# Side-chain changes in a minibinder directed at ribosomal protein uL24

The starting design was a helical minibinder of 63 residues, modelled with its second and third helices lying against large ribosomal subunit protein uL24 from Caldicellulosiruptor saccharolyticus. Every structure and outcome described here came from computation, and none was measured in a laboratory.

Target sequence: MPNKVHVKKGDTVVVISGKYKGKQGKVLTVLPKDKKVVVEGVNIVKKHVRPNPKMPQGGIITQEAPIWACKVMLVCPKCNKPTRIGHRFIQEGEEEKKVRTCKKCGEIID

Starting binder sequence: GEEDDEDLTAEEYYALLEEAVEQGDLMLAADILERFMEVWEDSDIEMLYKMADMFDKFEAEQQ

Computed backbone of the complex, before any changes:
Amino acid sequence: MPNKVHVKKGDTVVVISGKYKGKQGKVLTVLPKDKKVVVEGVNIVKKHVRPNPKMPQGGIITQEAPIWACKVMLVCPKCNKPTRIGHRFIQEGEEEKKVRTCKKCGEIID
Amino acid sequence: GEEDDEDLTAEEYYALLEEAVEQGDLMLAADILERFMEVWEDSDIEMLYKMADMFDKFEAEQQ
């Protein structure tokens, strides 16, 4: 069985369970080996950075930490509803291209 | 079709998830739920949330 996640970088997703349930954000990074994603505005953690040449005073920065991909659902950019991803082949000139579609509204997501 | 070994019902996915949770296998549980995320139907939406909640509780217990 392939270790593939169902969402891609740039997708808008909503968290469907746990502490962040109901939060929406853009997928910043996909970590397929870990089956995790990093979602903008979700799972914000604080990191202490020691003084260094780039940040002479150091300090505390915030960043999104990974969450399990199976805890998010794609939100279609056209209908703004959580949806299952479908697929369709389209012809672009001489090439056939596989694109993702929204199962609820039928629009191409890619 | 008979060639499609992944033609499982929502209830079968749920049973697989329960088994993975009982075994303490978080990665397997995540994979099972991720697979269901690719095939769920509108009538399965309540089951999907139920499975996601089970996964979340399991994840929290691993902390």
């Amino acid at each position: 069985m392939p270790n593939k996640v169902h969402v891609k970088k740039g997708d808008t997703v909503v968290v469907i369970s746990g502490k962040y349930k109901g939060k929406q954000g853009k997928v910043l990074t996909v970590l397929p080996k870990d089956k995790k994603v990093v979602v903008e505005g979700v799972n914000i953690v604080k990191k202490h950075v020691r003084p260094n040449p780039k940040m002479p005073q150091g300090g505390i920065i915030t960043q999104e930490a990974p969450i399990w991909a199976c805890k998010v659902m794609l939100v279609c950019p056209k209908c703004n509803k959580p949806t299952r991803i479908g697929h369709r082949f389209i012809q672009e000139g001489e090439e056939e291209k596989k694109v993702r579609t929204c199962k609820k509204c039928g629009e191409i997501i890619d | 079709g008979e060639e499609d070994d992944e033609d499982l019902t929502a209830e079968e996915y749920y049973a697989l998830l329960e088994e993975a949770v009982e075994q303490g296998d978080l990665m397997l549980a995540a994979d099972i739920l991720e697979r269901f995320m690719e095939v769920w139907e509108d009538s399965d939406i309540e089951m999907l949330y139920k499975m996601a909640d089970m996964f979340d509780k399991f994840e929290a217990e691993q902390q």

From helix 2, the binder's L26, M27 and A30 surrounded target W68, while D31 formed a salt bridge with target K35. Further along, binder L33 met target C70, and E34, M37 and E38 gathered at target H6. The connecting loop brought binder W40 and E41 to target R84. In helix 3, binder Y49 and A52 covered target I16, F55 lay across target W68, C70 and K71, and D56 and E59 both paired with that lysine.

## Helix 2 and the target's loops

The first design combined M to E at position 27, E to Y at position 34 and V to W at position 39, and its predicted affinity was lower. Binder E27 only grazed target W68 and left K35, both of which the methionine had covered. The new tyrosine hydrogen-bonded to the backbone of target K4 and H6 but lost the bond to C70, while binder W39 remained peripheral. Placing a charge beside the target's tryptophan may have contributed, although no mutation was isolated.

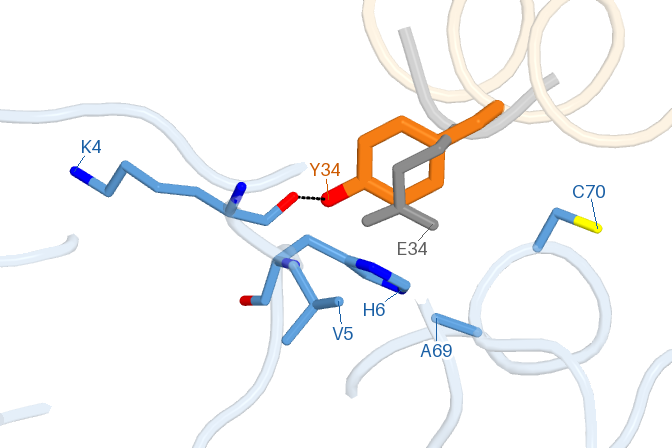
E to Y at binder position 34 near target K4, V5, H6 and C70, with the old side chain gray, the new one orange and target residues blue. In every panel, a dashed line is a polar contact in that particular model; only those that persist from model to model count as bonds in the text.

Changing E to F at position 41, I to K at position 45 and D to S at position 56 left predicted affinity about the same. Binder F41 could not keep the salt bridge to target R84, and K45 lost a faint contact with target M73. The serine exchanged a salt bridge with target K71 for hydrogen bonds to S17 and the G18 backbone. Gains and losses may have cancelled, and the starting design was retained.

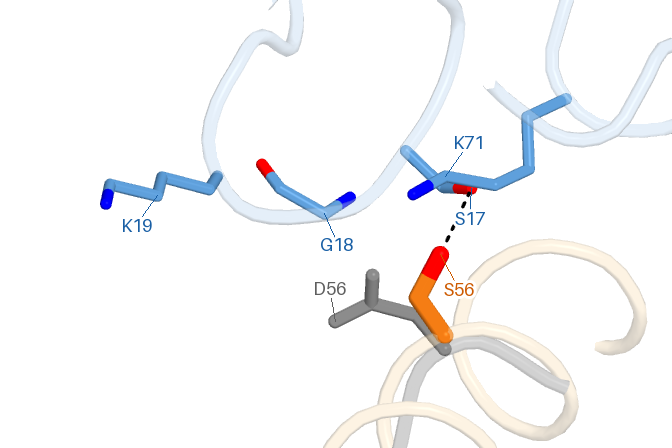
D to S at binder position 56, with target S17, G18, K19 and K71.

With D to V at position 31 and Y to W at position 49, the modelled interaction again hardly changed. The valine gave up the salt bridge to target K35, whereas the larger ring stayed on target I16 and extended to K21. Either these changes balanced or neither mattered much; both were set aside.

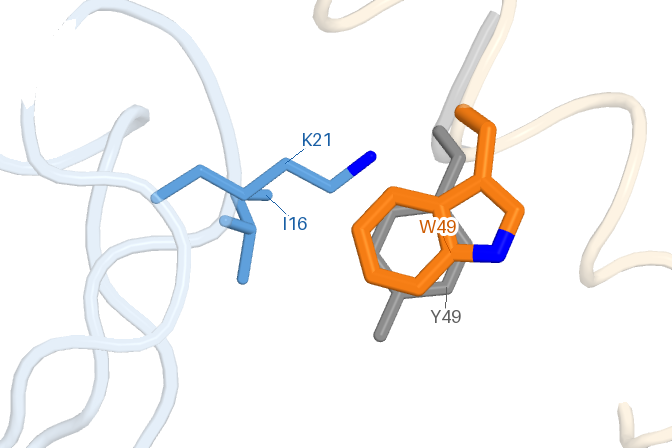
Y to W at binder position 49, beside target I16 and K21.

Predicted affinity increased when E to L at position 34 accompanied D to S at position 56. The leucine left target V5 and H6 and settled against K35, A69 and C70, where a nonpolar side chain could shield the small residues and the lysine's hydrocarbon stem. Binder S56 again bonded to target S17 and G18, and binder D42 gained a salt bridge to target R84. The serine had already appeared in a neutral design, which pointed toward the leucine without proving its role. This became the best design so far, and both mutations were carried forward.

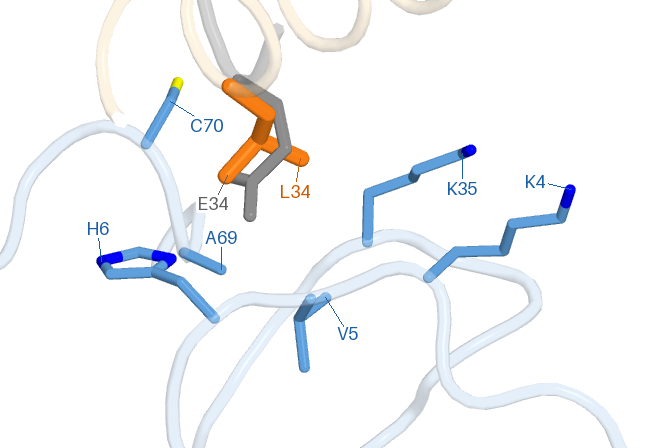
E to L at binder position 34, among target H6, K35, A69 and C70.

## The connecting loop and helix 3

A design carrying W to M at position 40, Y to I at position 49 and E to M at position 59 was computed to be strongly unfavorable. It could not be placed reliably on the target, so only the former contacts offered clues. Binder W40 had covered target M73 and R84, Y49 had met target I16 and K21, and E59 had rested on target W68 while pairing with K71. Methionine could not supply that charge pair, but any of the mutations might have been responsible.

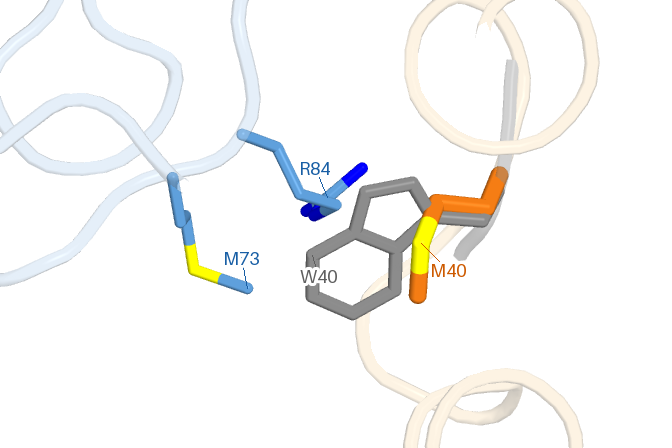
W to M at binder position 40, laid onto the earlier design's pose near target M73 and R84.

The modelled interaction got weaker with D to S at position 42 and L to F at position 48. The serine lost the salt bridge to target R84. Although the phenylalanine engaged target I16 more fully than leucine had, binder Y49 and A52 both lost their hold on that residue, suggesting that the ring crowded out its neighbors.

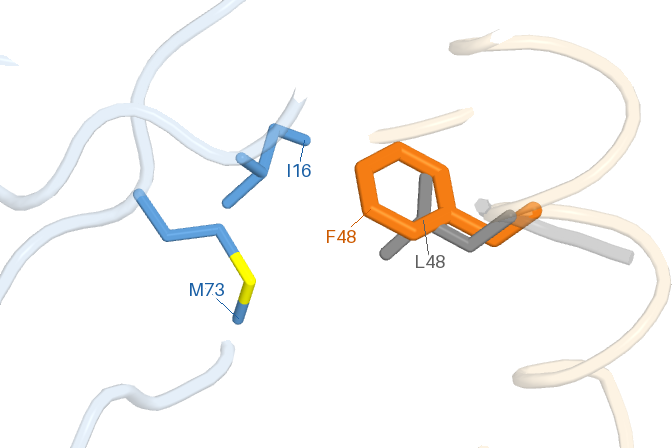
L to F at binder position 48, with target I16 and M73.

Together, W to L at position 40, Y to W at position 49 and D to E at position 53 were inferior by the score. Binder L40 touched target R84 and bonded to it through the backbone, but no longer reached M73, and binder E41 lost its salt bridge to the arginine. The new tryptophan met target K21 while binder L48 took over I16, and binder E53 stayed marginal. These modest shifts did not single out a cause.

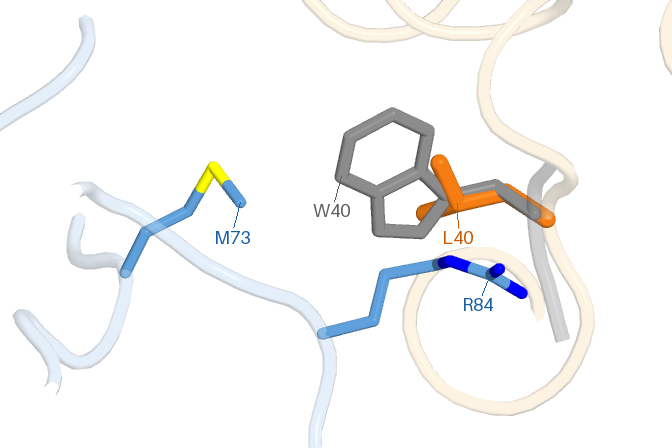
W to L at binder position 40, next to target M73 and R84.

Predicted affinity fell sharply after S to Q at position 56 and E to Y at position 59, and no dependable arrangement emerged. The short serine had bonded closely to target S17 and G18, a fit that a longer glutamine might not reproduce. Tyrosine, meanwhile, removed the negative charge facing target K71.

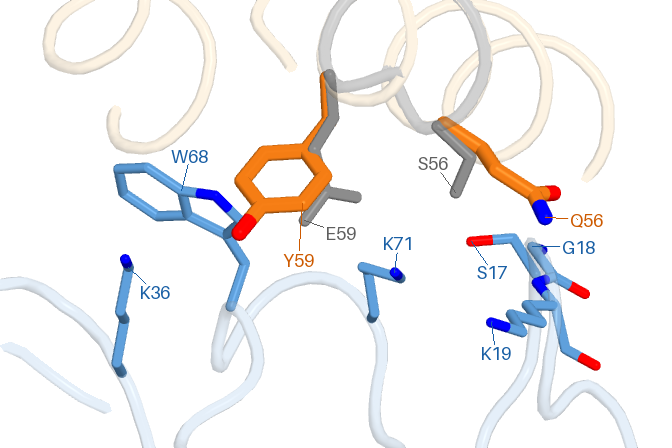
S to Q at binder position 56 and E to Y at position 59, laid onto the earlier design's pose near target S17, G18, W68 and K71.

## The surface around target C70 and K71

For L to V at position 34, L to I at position 48 and A to F at position 52, predicted affinity was far lower, with the binder's placement unresolved. Valine may have been too short to span target K35, A69 and C70. Binder L48 had been peripheral, but A52 had sat directly against target I16 with its backbone bonded to S17, probably leaving little room for a ring.

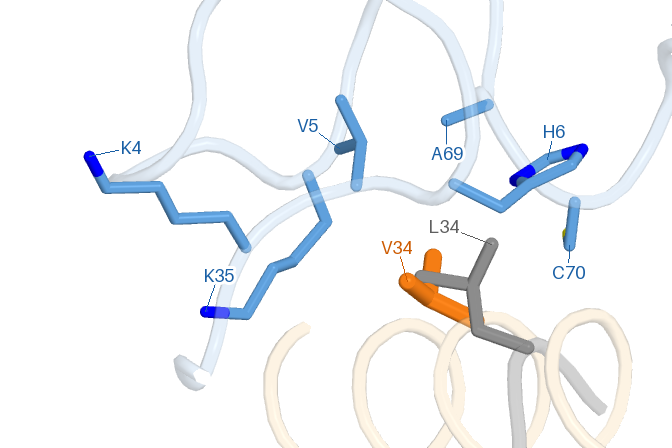
L to V at binder position 34, with target K35, A69 and C70.

The combination of M to E at position 37, A to S at position 52 and S to R at position 56 also made the modelled interaction much weaker and left the complex uncertain. Glutamate replaced a nonpolar contact with target H6 and C70, and serine put a hydroxyl where alanine had faced target I16. Arginine brought bulk and positive charge close to target K71. Each was a plausible liability.

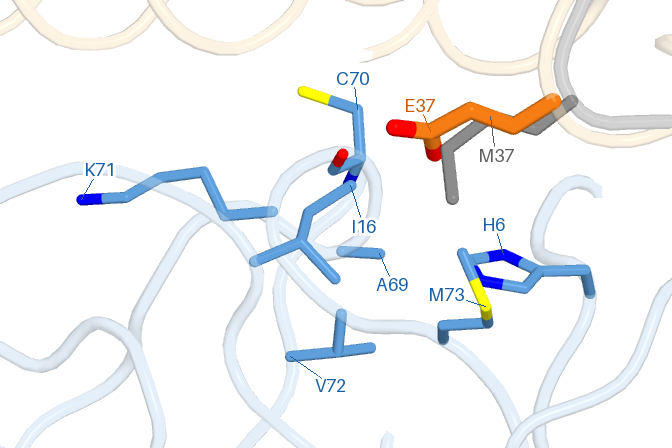
M to E at binder position 37, laid onto the earlier design's pose near target H6, C70 and M73.

Next came D to E at position 4, L to M at position 34 and E to A at position 59, which were computed to be highly unfavorable. No convincing complex was obtained. Binder D4 had made no lasting contact, so suspicion fell on the altered shape against target A69 and C70 and on the missing salt bridge to target K71.

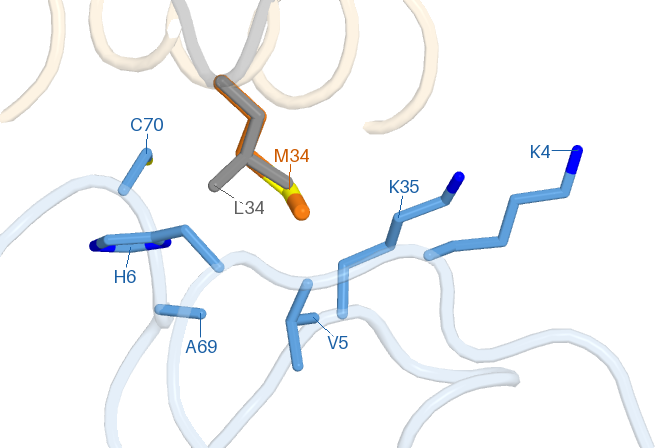
L to M at binder position 34, laid onto the earlier design's pose beside target K35, A69 and C70.

Pairing G to Q at position 1 with E to I at position 59 greatly decreased predicted affinity, again without a trustworthy placement. Because the binder's first residue had no stable contact with the target, this design came close to isolating position 59. Isoleucine could in principle rest against target W68 but could not pair with K71, implying that nonpolar contact alone was insufficient there.

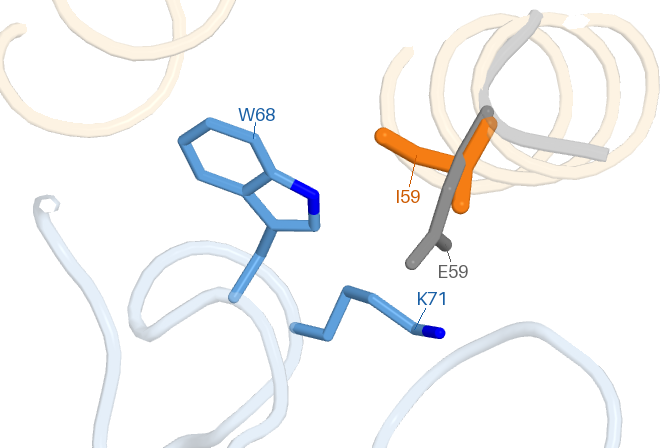
E to I at binder position 59, laid onto the earlier design's pose with target W68 and K71.

## The flanks at target R84, K35 and W68

Predicted affinity was lower with E to D at position 41, D to T at position 42 and Y to N at position 49. Neither the shortened acid nor the threonine maintained a salt bridge to target R84, and the asparagine fell out of contact with target I16 and K21. Leaving the arginine without an acidic partner may have been costly, though the change at position 49 could not be separated from it.

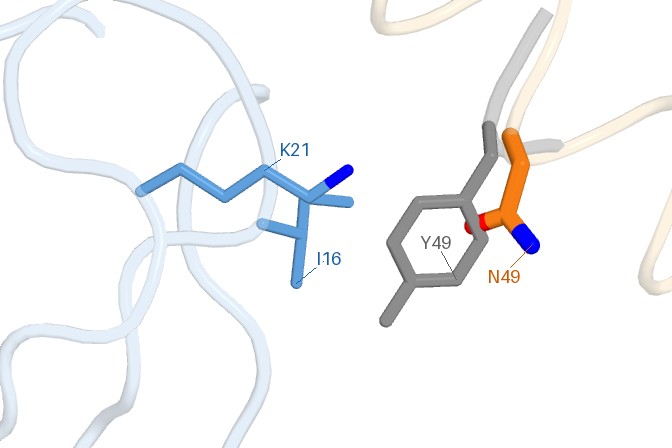
Y to N at binder position 49, near target I16 and K21.

Replacing M with Q at position 27 and E with A at position 38 made little difference to the score, and neither mutation was kept. The glutamine stayed against target W68 while releasing target D34 and K35. Binder E38 had by then only brushed target I85 and H87, so alanine removed little. An uncharged side chain of similar length appeared adequate at position 27.

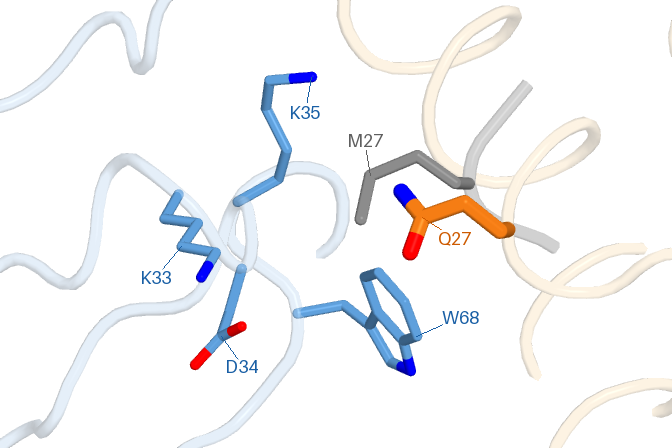
M to Q at binder position 27, with target D34, K35 and W68.

A design with E to R at position 38, W to M at position 40 and E to D at position 59 was far inferior by the score and had no well-defined position on the target. Arginine reversed a peripheral charge, and methionine replaced the ring over target M73 and R84. Aspartate preserved the charge at position 59 but may have been too short to serve both target W68 and K71.

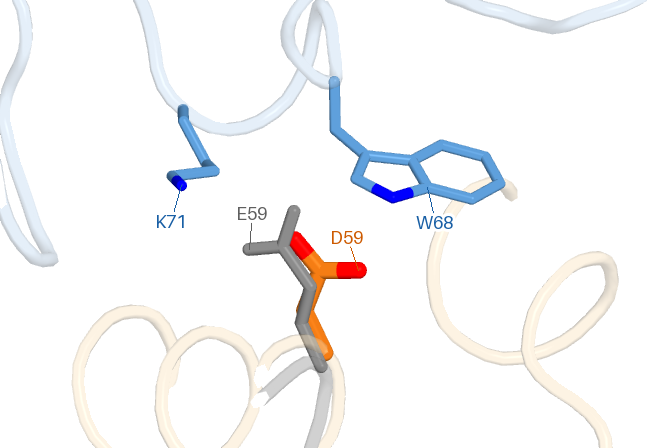
E to D at binder position 59, laid onto the earlier design's pose beside target W68 and K71.

The modelled interaction got stronger with L to I at position 26, W to M at position 40 and Y to L at position 49. Binder I26 stayed on target W68, and M40 left target M73 but lay against R84 with a backbone hydrogen bond. Binder L49 only skimmed target I16, which L48 now covered. Binder E41 lost its salt bridge to target R84, while D42 kept its own. The contacts did not readily explain the gain. They did show that methionine could be accommodated at position 40, making position 59 the likelier problem in the earlier designs that changed both. All three mutations were carried forward in the new best design so far.

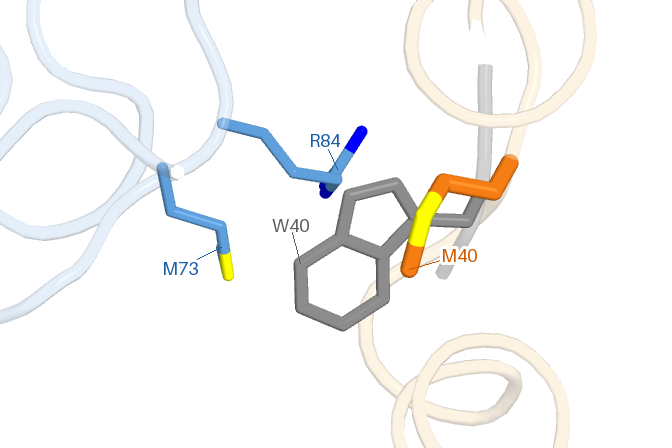
W to M at binder position 40, against target M73 and R84.

Predicted affinity was essentially unchanged by E to D at position 2, I to E at position 45 and A to E at position 60. Binder positions 2 and 60 stayed clear of the target. The glutamate at position 45 lost the isoleucine's contact with target M73, which therefore seemed dispensable. These mutations were not adopted.

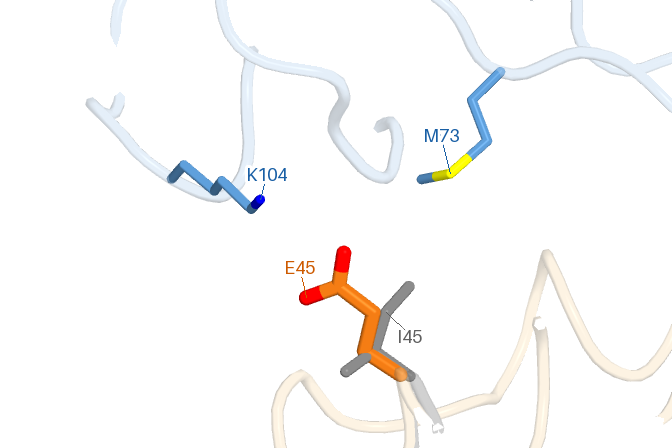
I to E at binder position 45, with target M73 and K104.

Introducing M to R at position 27, D to Q at position 31 and M to L at position 37 lowered predicted affinity steeply, and the binder's location became uncertain. The first two mutations put a positive charge near target K35 and removed its acidic partner. Since valine had been tolerated at position 31, the lost salt bridge alone was an unlikely cause. Repulsion by the arginine, or a poor fit of branched leucine against target H6 and C70, seemed more plausible.

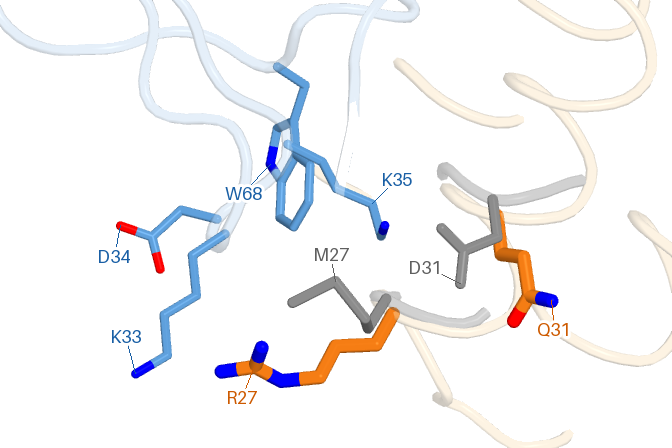
M to R at binder position 27 and D to Q at position 31, laid onto the earlier design's pose near target D34, K35 and W68.

## The interface as a whole

The best design overall carried L to I at position 26, E to L at position 34, W to M at position 40, Y to L at position 49 and D to S at position 56. Its predicted affinity was far higher than that of the starting design, and its interface was modelled with confidence.

Final binder sequence: GEEDDEDLTAEEYYALLEEAVEQGDIMLAADILLRFMEVMEDSDIEMLLKMADMFSKFEAEQQ

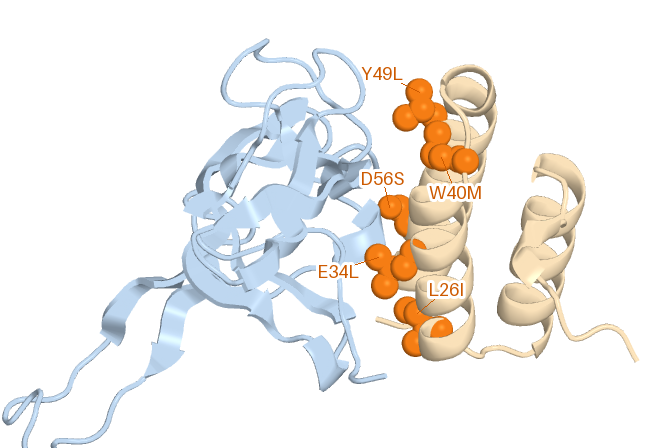
The final complex, with the target pale blue, the binder pale orange and the side chains that differ from the start as orange spheres.

The predictions favored a largely nonpolar face over target W68, A69 and C70, supplied by binder I26, M27, A30, L33, L34, M37 and F55, although positions 30, 33 and 55 were never varied. The clearest preference was for glutamate at binder position 59, reaching both target W68 and K71: every design that replaced it scored far lower, even with aspartate. At target I16, S17 and G18, the favored arrangement was leucine at binder position 48, a small alanine at 52 and a short hydrogen-bonding serine at 56. Target R84 appeared best served by an acid at binder position 42, with methionine acceptable at 40. Binder positions 45 and 49 allowed more latitude, and no aromatic ring was required at 40 or 49.

The predictions argued against charge at binder position 27, bulkier residues at 48, 52 or 56, and replacing L34 or M37 even with similar nonpolar side chains. Because the mutations always came in groups, these preferences remained inferences about individual positions.